Mutations in a minibinder against serine acetyltransferase

The target was serine acetyltransferase from Chitinophagaceae, possibly a single domain of it.

Target sequence: MEIPWKIEAGKGLRVYHGQALVINPGTVIGANCTLRQSTTIGNKQSANGAFGEGKSPVIGNNVDVGSNVCIIGDIIVGNNVVIGAGTIVVKDVPDDSVIVGNPARIVRPRTDKLDQSI

Starting binder: QSLRYYIDEALRMARELDRNGIFNDEDMREIVRSMIDFLEYVRSSDFYSDEQLLQIYRQFSSYLEQLAAELAAQQ

Co-folded model of the target and the binder:
Amino acid sequence: MEIPWKIEAGKGLRVYHGQALVINPGTVIGANCTLRQSTTIGNKQSANGAFGEGKSPVIGNNVDVGSNVCIIGDIIVGNNVVIGAGTIVVKDVPDDSVIVGNPARIVRPRTDKLDQSI
Amino acid sequence: QSLRYYIDEALRMARELDRNGIFNDEDMREIVRSMIDFLEYVRSSDFYSDEQLLQIYRQFSSYLEQLAAELAAQQ
């Protein structure tokens, strides 16, 4: 069976151990992002059930996504965000955040960008 | 297909939690409903491999069990 990924990804996308990585069609991923295994990025089905009328997540630049993360729905993950392993994201995430947990919450600002100064 | 049965199991778990859960936190209810919406999308499409279907089931069933335990602890 075909894996029908239709995503827009910026330059510098890194995928570590891409096993079980599930990315919904229509997902937008910015530059210099990191994805890890067992992470799911999915949309919501529209209220009338029509495929493609729901919106997929939009992920900004320099986003570091941990393993076993779920990002679901019509949401925007800002730039320079770190998403801790096992985090479930169903709401917008502001720029420059480190988020963890279930529900996801900001635990600190991201200030140094960890080797991603450029 | 037998692996789509796992998606149906995850949906059953999520729908039971949505129906029976007493959510004092709107964020938790929104998470459960978002998971239902995504799982319905997965079930209705043929974009996902068998390995991806199984991984979705494992991830979502584990998460739903954690949510159910957290809701029970809030009693």
């Amino acid at each position: 069976m075909e894996i029908p990924w239709k995503i827009e990804a910026g330059k510098g996308l890194r995928v570590y151990h891409g096993q079980a990585l599930v990315i919904n069609p229509g997902t937008v991923i910015g530059a210099n992002c990191t994805l890890r295994q067992s992470t799911t990025i999915g949309n919501k089905q529209s209220a009338n059930g029509a495929f493609g009328e729901g919106k997929s997540p939009v992920i900004g630049n320099n986003v570091d996504v941990g393993s076993n993360v779920c990002i679901i729905g019509d949401i925007i993950v800002g730039n320079n965000v770190v998403i801790g392993a096992g985090t479930i994201v169903v709401k917008d995430v502001p720029d420059d955040s480190v988020i963890v947990g279930n529900p996801a919450r900001i635990v600190r600002p991201r200030t140094d960008k960890l080797d991603q100064s450029i | 297909q037998s692996l789509r049965y796992y998606i149906d199991e995850a949906l059953r778990m999520a729908r039971e939690l949505d129906r029976n859960g007493i959510f004092n936190d709107e964020d938790m209810r929104e998470i459960v409903r978002s998971m239902i919406d995504f799982l319905e999308y997965v079930r209705s499409s043929d974009f996902y491999s068998d390995e991806q279907l199984l991984q979705i089931y494992r991830q979502f069933s584990s998460y739903l069990e954690q949510l159910a335990a957290e809701l029970a602890a809030q009693q």

All structures and binding outcomes below were predicted by computation, and none was measured.

Trial 1. The predicted affinity of the p.Phe60Tyr variant came out behind that of the template (the best design so far, here the starting binder). Binder Phe60, in helix 3, had rested against target Cys70 and Ile72. The variant could not be placed reliably, but a hydroxyl was probably unwelcome on this nonpolar strand surface.

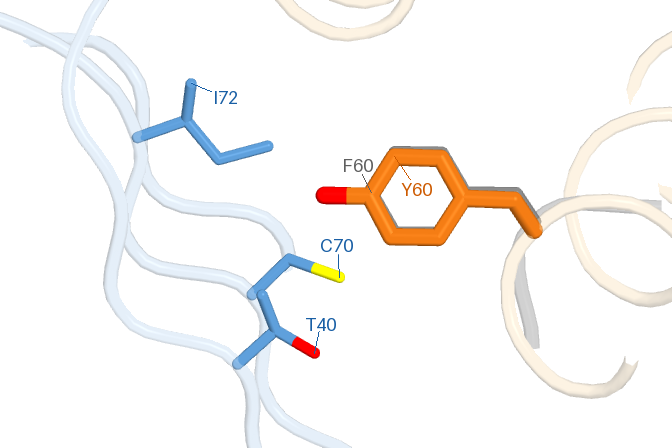
The p.Phe60Tyr site with target Thr40, Cys70 and Ile72, showing the old side chain in gray, the new one in orange and target residues in blue. In every panel, a dashed line is a polar contact in that particular model; some don't hold up in repeat predictions, and the text doesn't count them.

Trial 2. Predicted binding with p.Leu67Lys held about level, and the template was kept. Binder Leu67, in helix 3, had only grazed target Asn102. The lysine's position was uncertain, although such a marginal site may have left room for a charge.

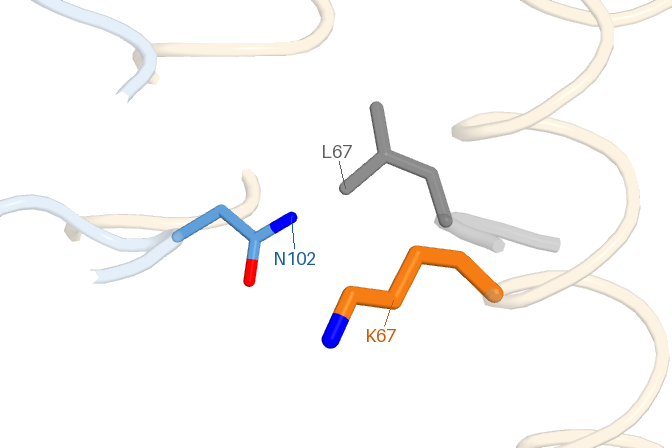
The p.Leu67Lys site with target Asn102.

Trial 3. The p.Asp25Asn mutation was predicted to leave the interaction essentially unchanged and was not adopted. Binder Asp25 lay in a loop that just brushed target Pro103. No dependable pose emerged, but the charge appeared dispensable in this template.

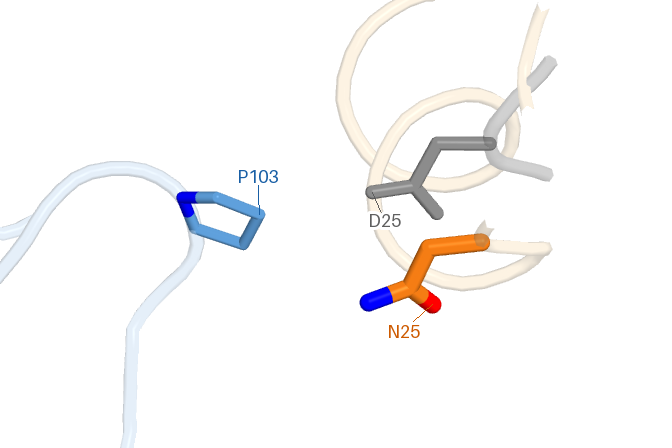
The p.Asp25Asn site with target Pro103.

Trial 4. The p.Ile56Phe variant fell behind the template in predicted affinity. Binder Ile56, in helix 3, had made no consistent target contact, and the variant's placement was unresolved. The contacts therefore did not explain the loss, though the bulkier ring may have crowded its neighbors.

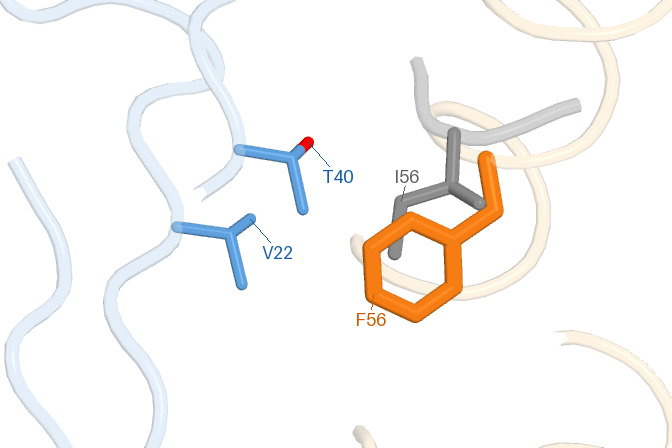
The p.Ile56Phe site with target Val22 and Thr40.

Trial 5. Modelled binding with p.Gln52Glu worsened. Binder Gln52, in helix 3, had lain against target Val22. Glutamate has nearly the same shape, so the cost of shedding water from a charge beside valine was a plausible cause, although the variant had no reliable pose.

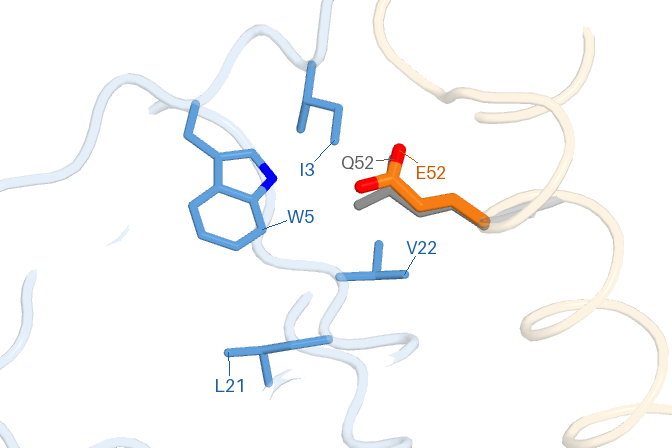
The p.Gln52Glu variant overlaid on the template's pose, with target Ile3, Trp5, Leu21 and Val22.

Trial 6. The p.Gln59Met mutation had little effect on the predicted interaction and was not retained. Binder Gln59, in helix 3, had hydrogen-bonded to target Thr40 and the backbone of Ser38, Asn68 and Val69, while touching Cys70. Methionine cannot reproduce that network. Nonpolar packing may have compensated, but the pose was too uncertain to tell.

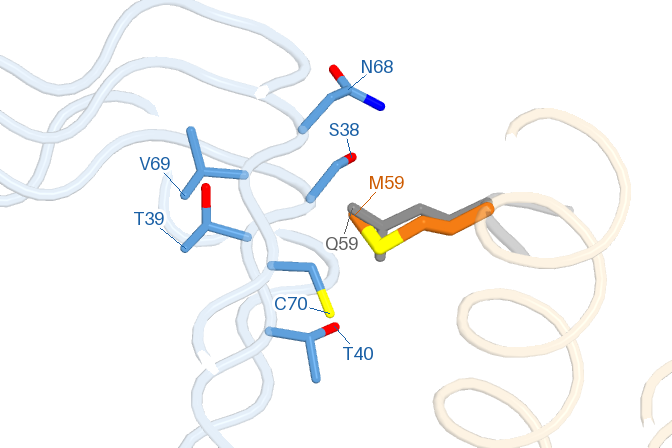
The p.Gln59Met site with target Ser38, Thr39, Thr40, Asn68, Val69 and Cys70.

Trial 7. The computed affinity of the p.Asp46Gln variant came out about even, leaving the template in place. Neither side chain at this binder loop position engaged the target steadily, consistent with an indifference to losing the charge.

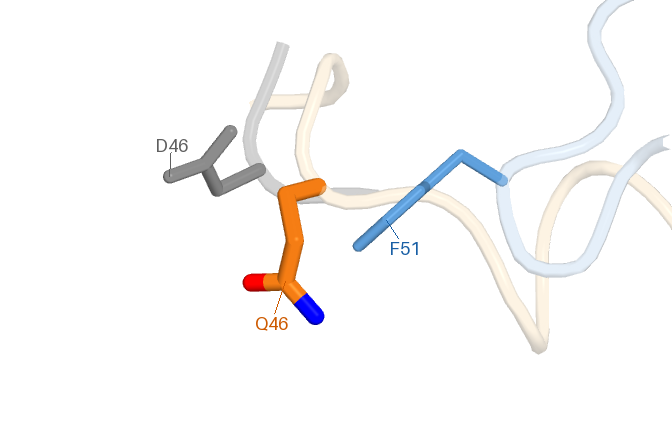
The p.Asp46Gln site with target Phe51.

Trial 8. Predicted binding with p.Tyr63Phe improved, and this variant became the template. Binder Tyr63, in helix 3, had contacted target Ile88 and Asn102. Phenylalanine kept Ile88 and exchanged Asn102 for Asn68, Cys70 and Gly86. Binder Ile31 also reached target Ile88, and binder Gln59 gained a hydrogen bond to target Asn68. Removing the hydroxyl probably let the ring settle onto a largely nonpolar patch.

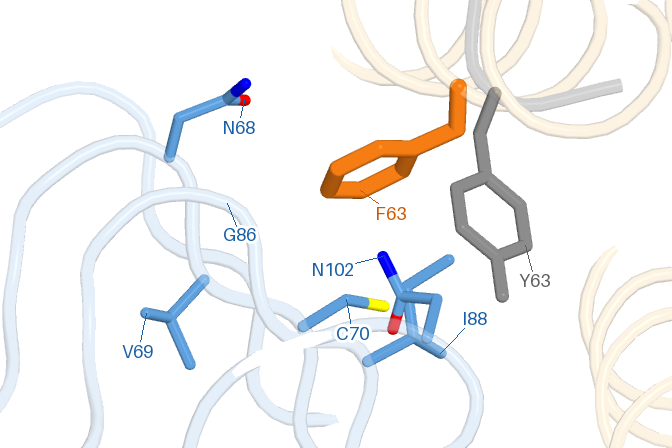
The p.Tyr63Phe site with target Asn68, Val69, Cys70, Gly86, Ile88 and Asn102.

Trial 9. Together, p.Met28His and p.Gln55Leu were predicted to weaken the interaction. Binder residue 28, in helix 2, still met target Pro103, and binder residue 55, in helix 3, still met target Ala20. The first became more polar and the second branched and hydrophobic, but the unchanged contacts did not reveal which was responsible.

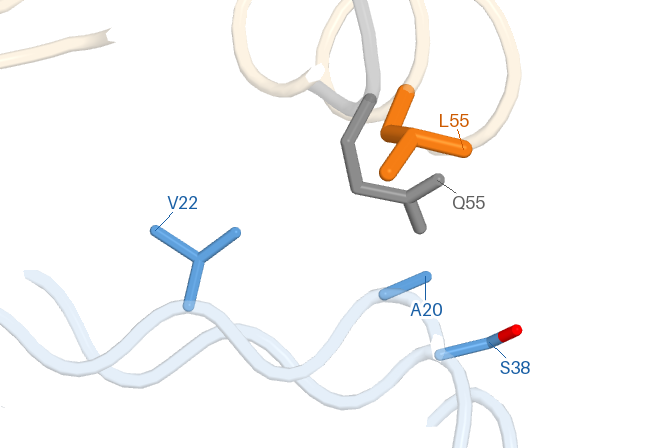
The p.Gln55Leu site with target Ala20, Val22 and Ser38.

Trial 10. The variant carrying p.Phe38Lys and p.Leu67Met came out far behind the template in predicted affinity. Binder Phe38, in helix 2, had covered target Thr40, Gly42 and Ile72, while binder Leu67 touched target Asn102. No trustworthy pose was obtained. Replacing a well-packed ring with a charge was the likelier cause, since position 67 had earlier tolerated lysine, but neither mutation was tested alone.

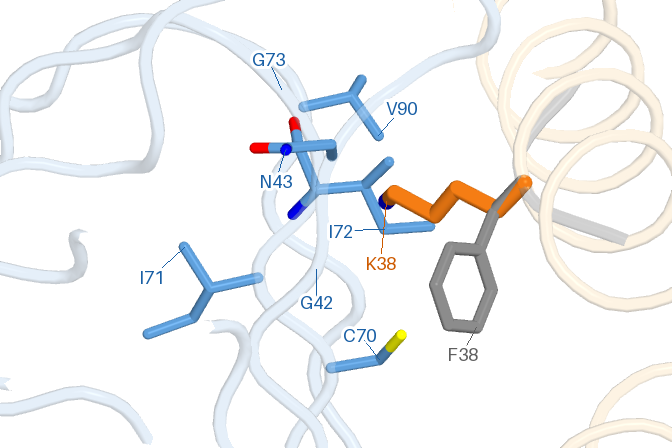
The p.Phe38Lys site, with the variant overlaid on the template's pose, beside target Gly42, Asn43, Cys70, Ile71, Ile72, Gly73 and Val90.

Trial 11. Computed binding with p.Glu40Arg worsened. Binder Glu40, in helix 2, had skimmed target Gln45, whereas arginine found no stable partner. Binder Asp27 shifted its packing from target Pro103 to Lys91, binder Glu30 lost target Val90, and binder Gln66 gained a hydrogen bond to target Asn102. The charge reversal may have displaced the helix, perhaps through repulsion from target Lys44.

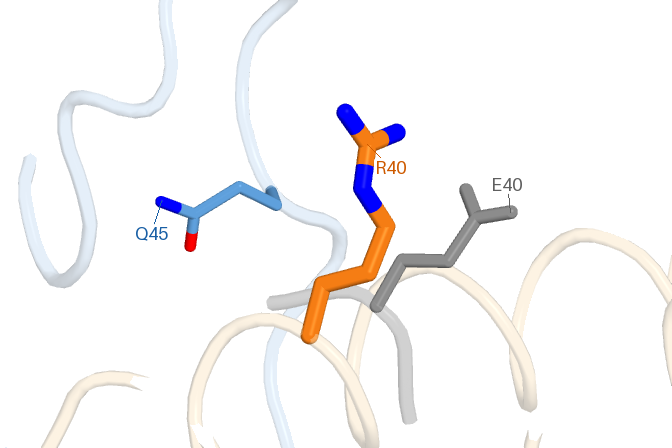
The p.Glu40Arg site with target Gln45.

Trial 12. The p.Phe60His mutation was predicted to weaken the interaction greatly. It put a smaller, polar ring where binder Phe60 had met target Cys70 and Ile72, and the complex could not be modelled with confidence. Together with the tyrosine result, this suggested that the patch disfavored polar atoms even on an aromatic ring.

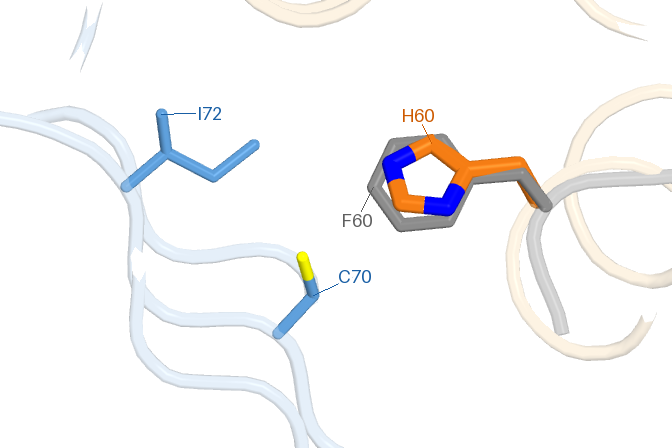
The p.Phe60His variant overlaid on the template's pose, with target Cys70 and Ile72.

Trial 13. The predicted affinity of the p.Asp37Gly variant came out ahead, making it the template. Binder Asp37, in helix 2, had leaned on target Lys44, whereas glycine formed a backbone-to-backbone hydrogen bond with target Gln45. Losing the side chain probably let the main chains approach, outweighing glycine's usual cost in a helix. Binder Tyr41 gained target Asn24, binder Gln59 regained target Cys70, and binder Phe63 traded target Asn68 and Cys70 for Asn102.

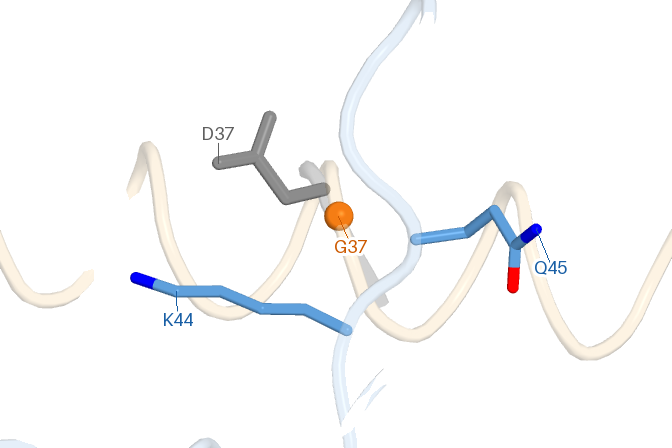
The p.Asp37Gly site with target Lys44 and Gln45.

Trial 14. Modelled binding with p.Gln55Ala and p.Glu70Gln improved, and both entered the template. In binder helix 3, Ala55 kept target Ala20 but gave up the packing and backbone hydrogen bond that Gln55 had made with target Ser38. Binder Glu70 had lacked a steady partner, whereas Gln70 hydrogen-bonded to the backbone of target Asn102, plausibly because an amide can donate where a carboxylate cannot. Binder Phe63 moved from target Asn102 to Asn68 and Gly86, and the new Tyr41 and Gln59 contacts of trial 13 lapsed. Neither mutation could be credited separately.

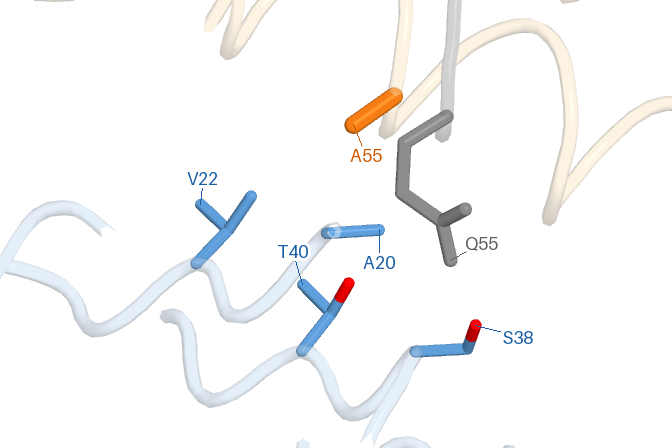
The p.Gln55Ala site with target Ala20, Val22, Ser38 and Thr40.

Trial 15. The p.Gln52Tyr mutation was predicted to weaken the interaction. Binder Tyr52 kept glutamine's contact with target Val22, added Met1, Glu2 and Ala20, and hydrogen-bonded to the Glu2 backbone. Binder Tyr41 also packed against and hydrogen-bonded to target Asn24. These additions did not explain the loss. Given the glutamate result, the site may have preferred a neutral side chain of moderate size.

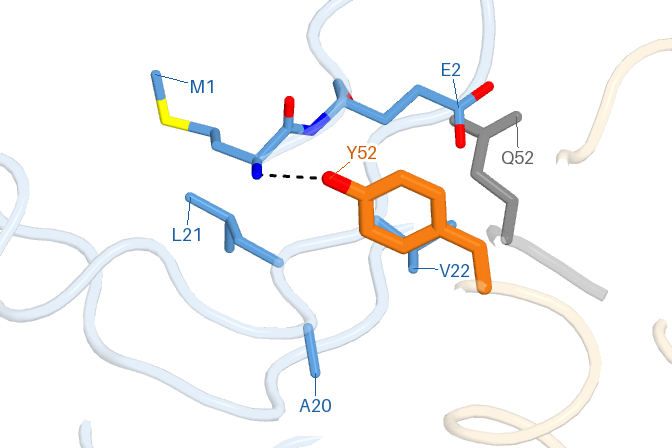
The p.Gln52Tyr site with target Met1, Glu2, Ala20, Leu21 and Val22.

Trial 16. The p.Met28Glu variant fell far behind the template in computed affinity. Binder Glu28 still lay against target Pro103, as methionine had, while binder Ile31 lost target Asn102 and binder Phe60 gained target Thr40. An unpaired charge against the nonpolar proline ring was probably costly. A dislike of polarity here would also fit the histidine-containing variant of trial 9.

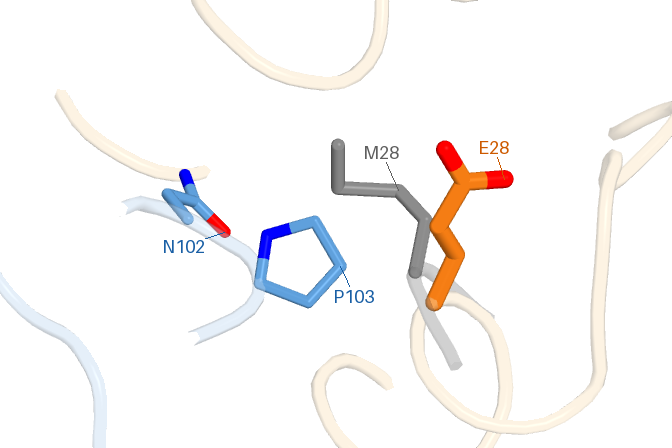
The p.Met28Glu site with target Asn102 and Pro103.

Trial 17. Predicted binding with p.Ser34Ala held roughly steady, so serine was kept. Binder Ser34, in helix 2, had hydrogen-bonded to target Lys44 and touched Val90. Alanine lost the bond but contacted both target Ile72 and Val90, apparently an even exchange.

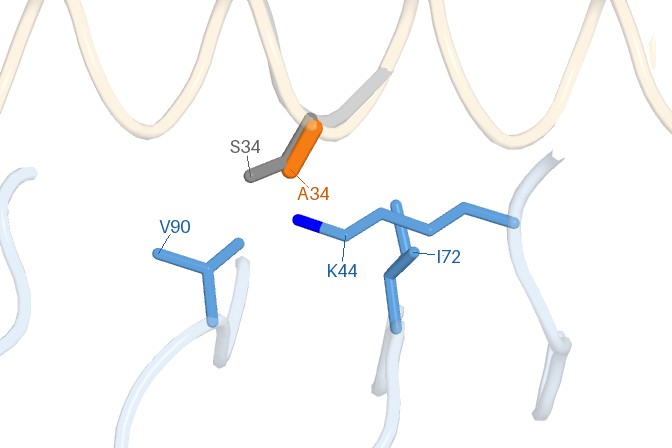
The p.Ser34Ala site with target Lys44, Ile72 and Val90.

The best design overall was the template from trial 14, carrying p.Asp37Gly, p.Gln55Ala, p.Tyr63Phe and p.Glu70Gln. It was predicted to bind far better than the starting binder, with a confidently modelled interface.

Final binder: QSLRYYIDEALRMARELDRNGIFNDEDMREIVRSMIGFLEYVRSSDFYSDEQLLAIYRQFSSFLEQLAAQLAAQQ

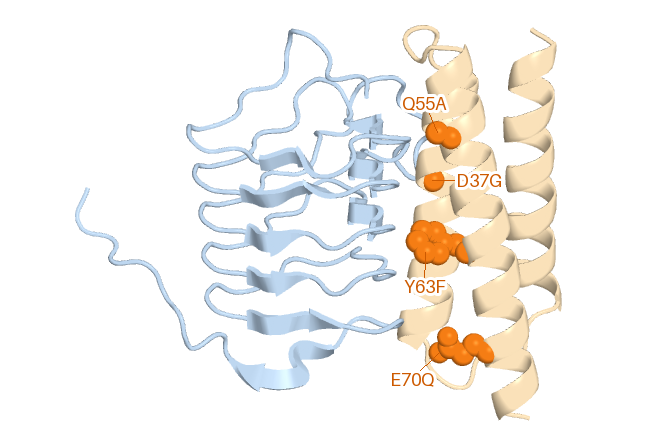
The final complex, with the target in pale blue, the binder in pale orange and side chains that differ from the start as orange spheres.

The predictions favored a nonpolar center on binder helices 2 and 3. Phenylalanine suited position 60 against target Cys70 and Ile72, position 63 against target Asn68, Gly86 and Ile88, and probably position 38 against target Thr40, Gly42 and Ile72. Binder Met28 and Ile31 covered target Pro103, while binder Tyr48, Gln52 and Ile56 surrounded target Val22.

Close to the target backbone, the predictions favored glycine at binder position 37 and, as a pair, alanine at 55 and glutamine at 70. Binder Gln59 supplied a hydrogen-bond network, and binder Asp25, Asp27 and Glu30 formed salt bridges in the region of target Lys91 and Arg105. However, earlier templates had tolerated replacing Gln59 or Asp25, and alanine served about as well as serine at binder position 34.

The predictions disfavored polar rings at binder position 60, a hydroxyl at 63, negative charge at 28 or 52, arginine at 40, larger aromatic side chains at 52 or 56, and probably lysine at 38. Matching the polarity and available space of each target patch appeared to matter more than adding contacts.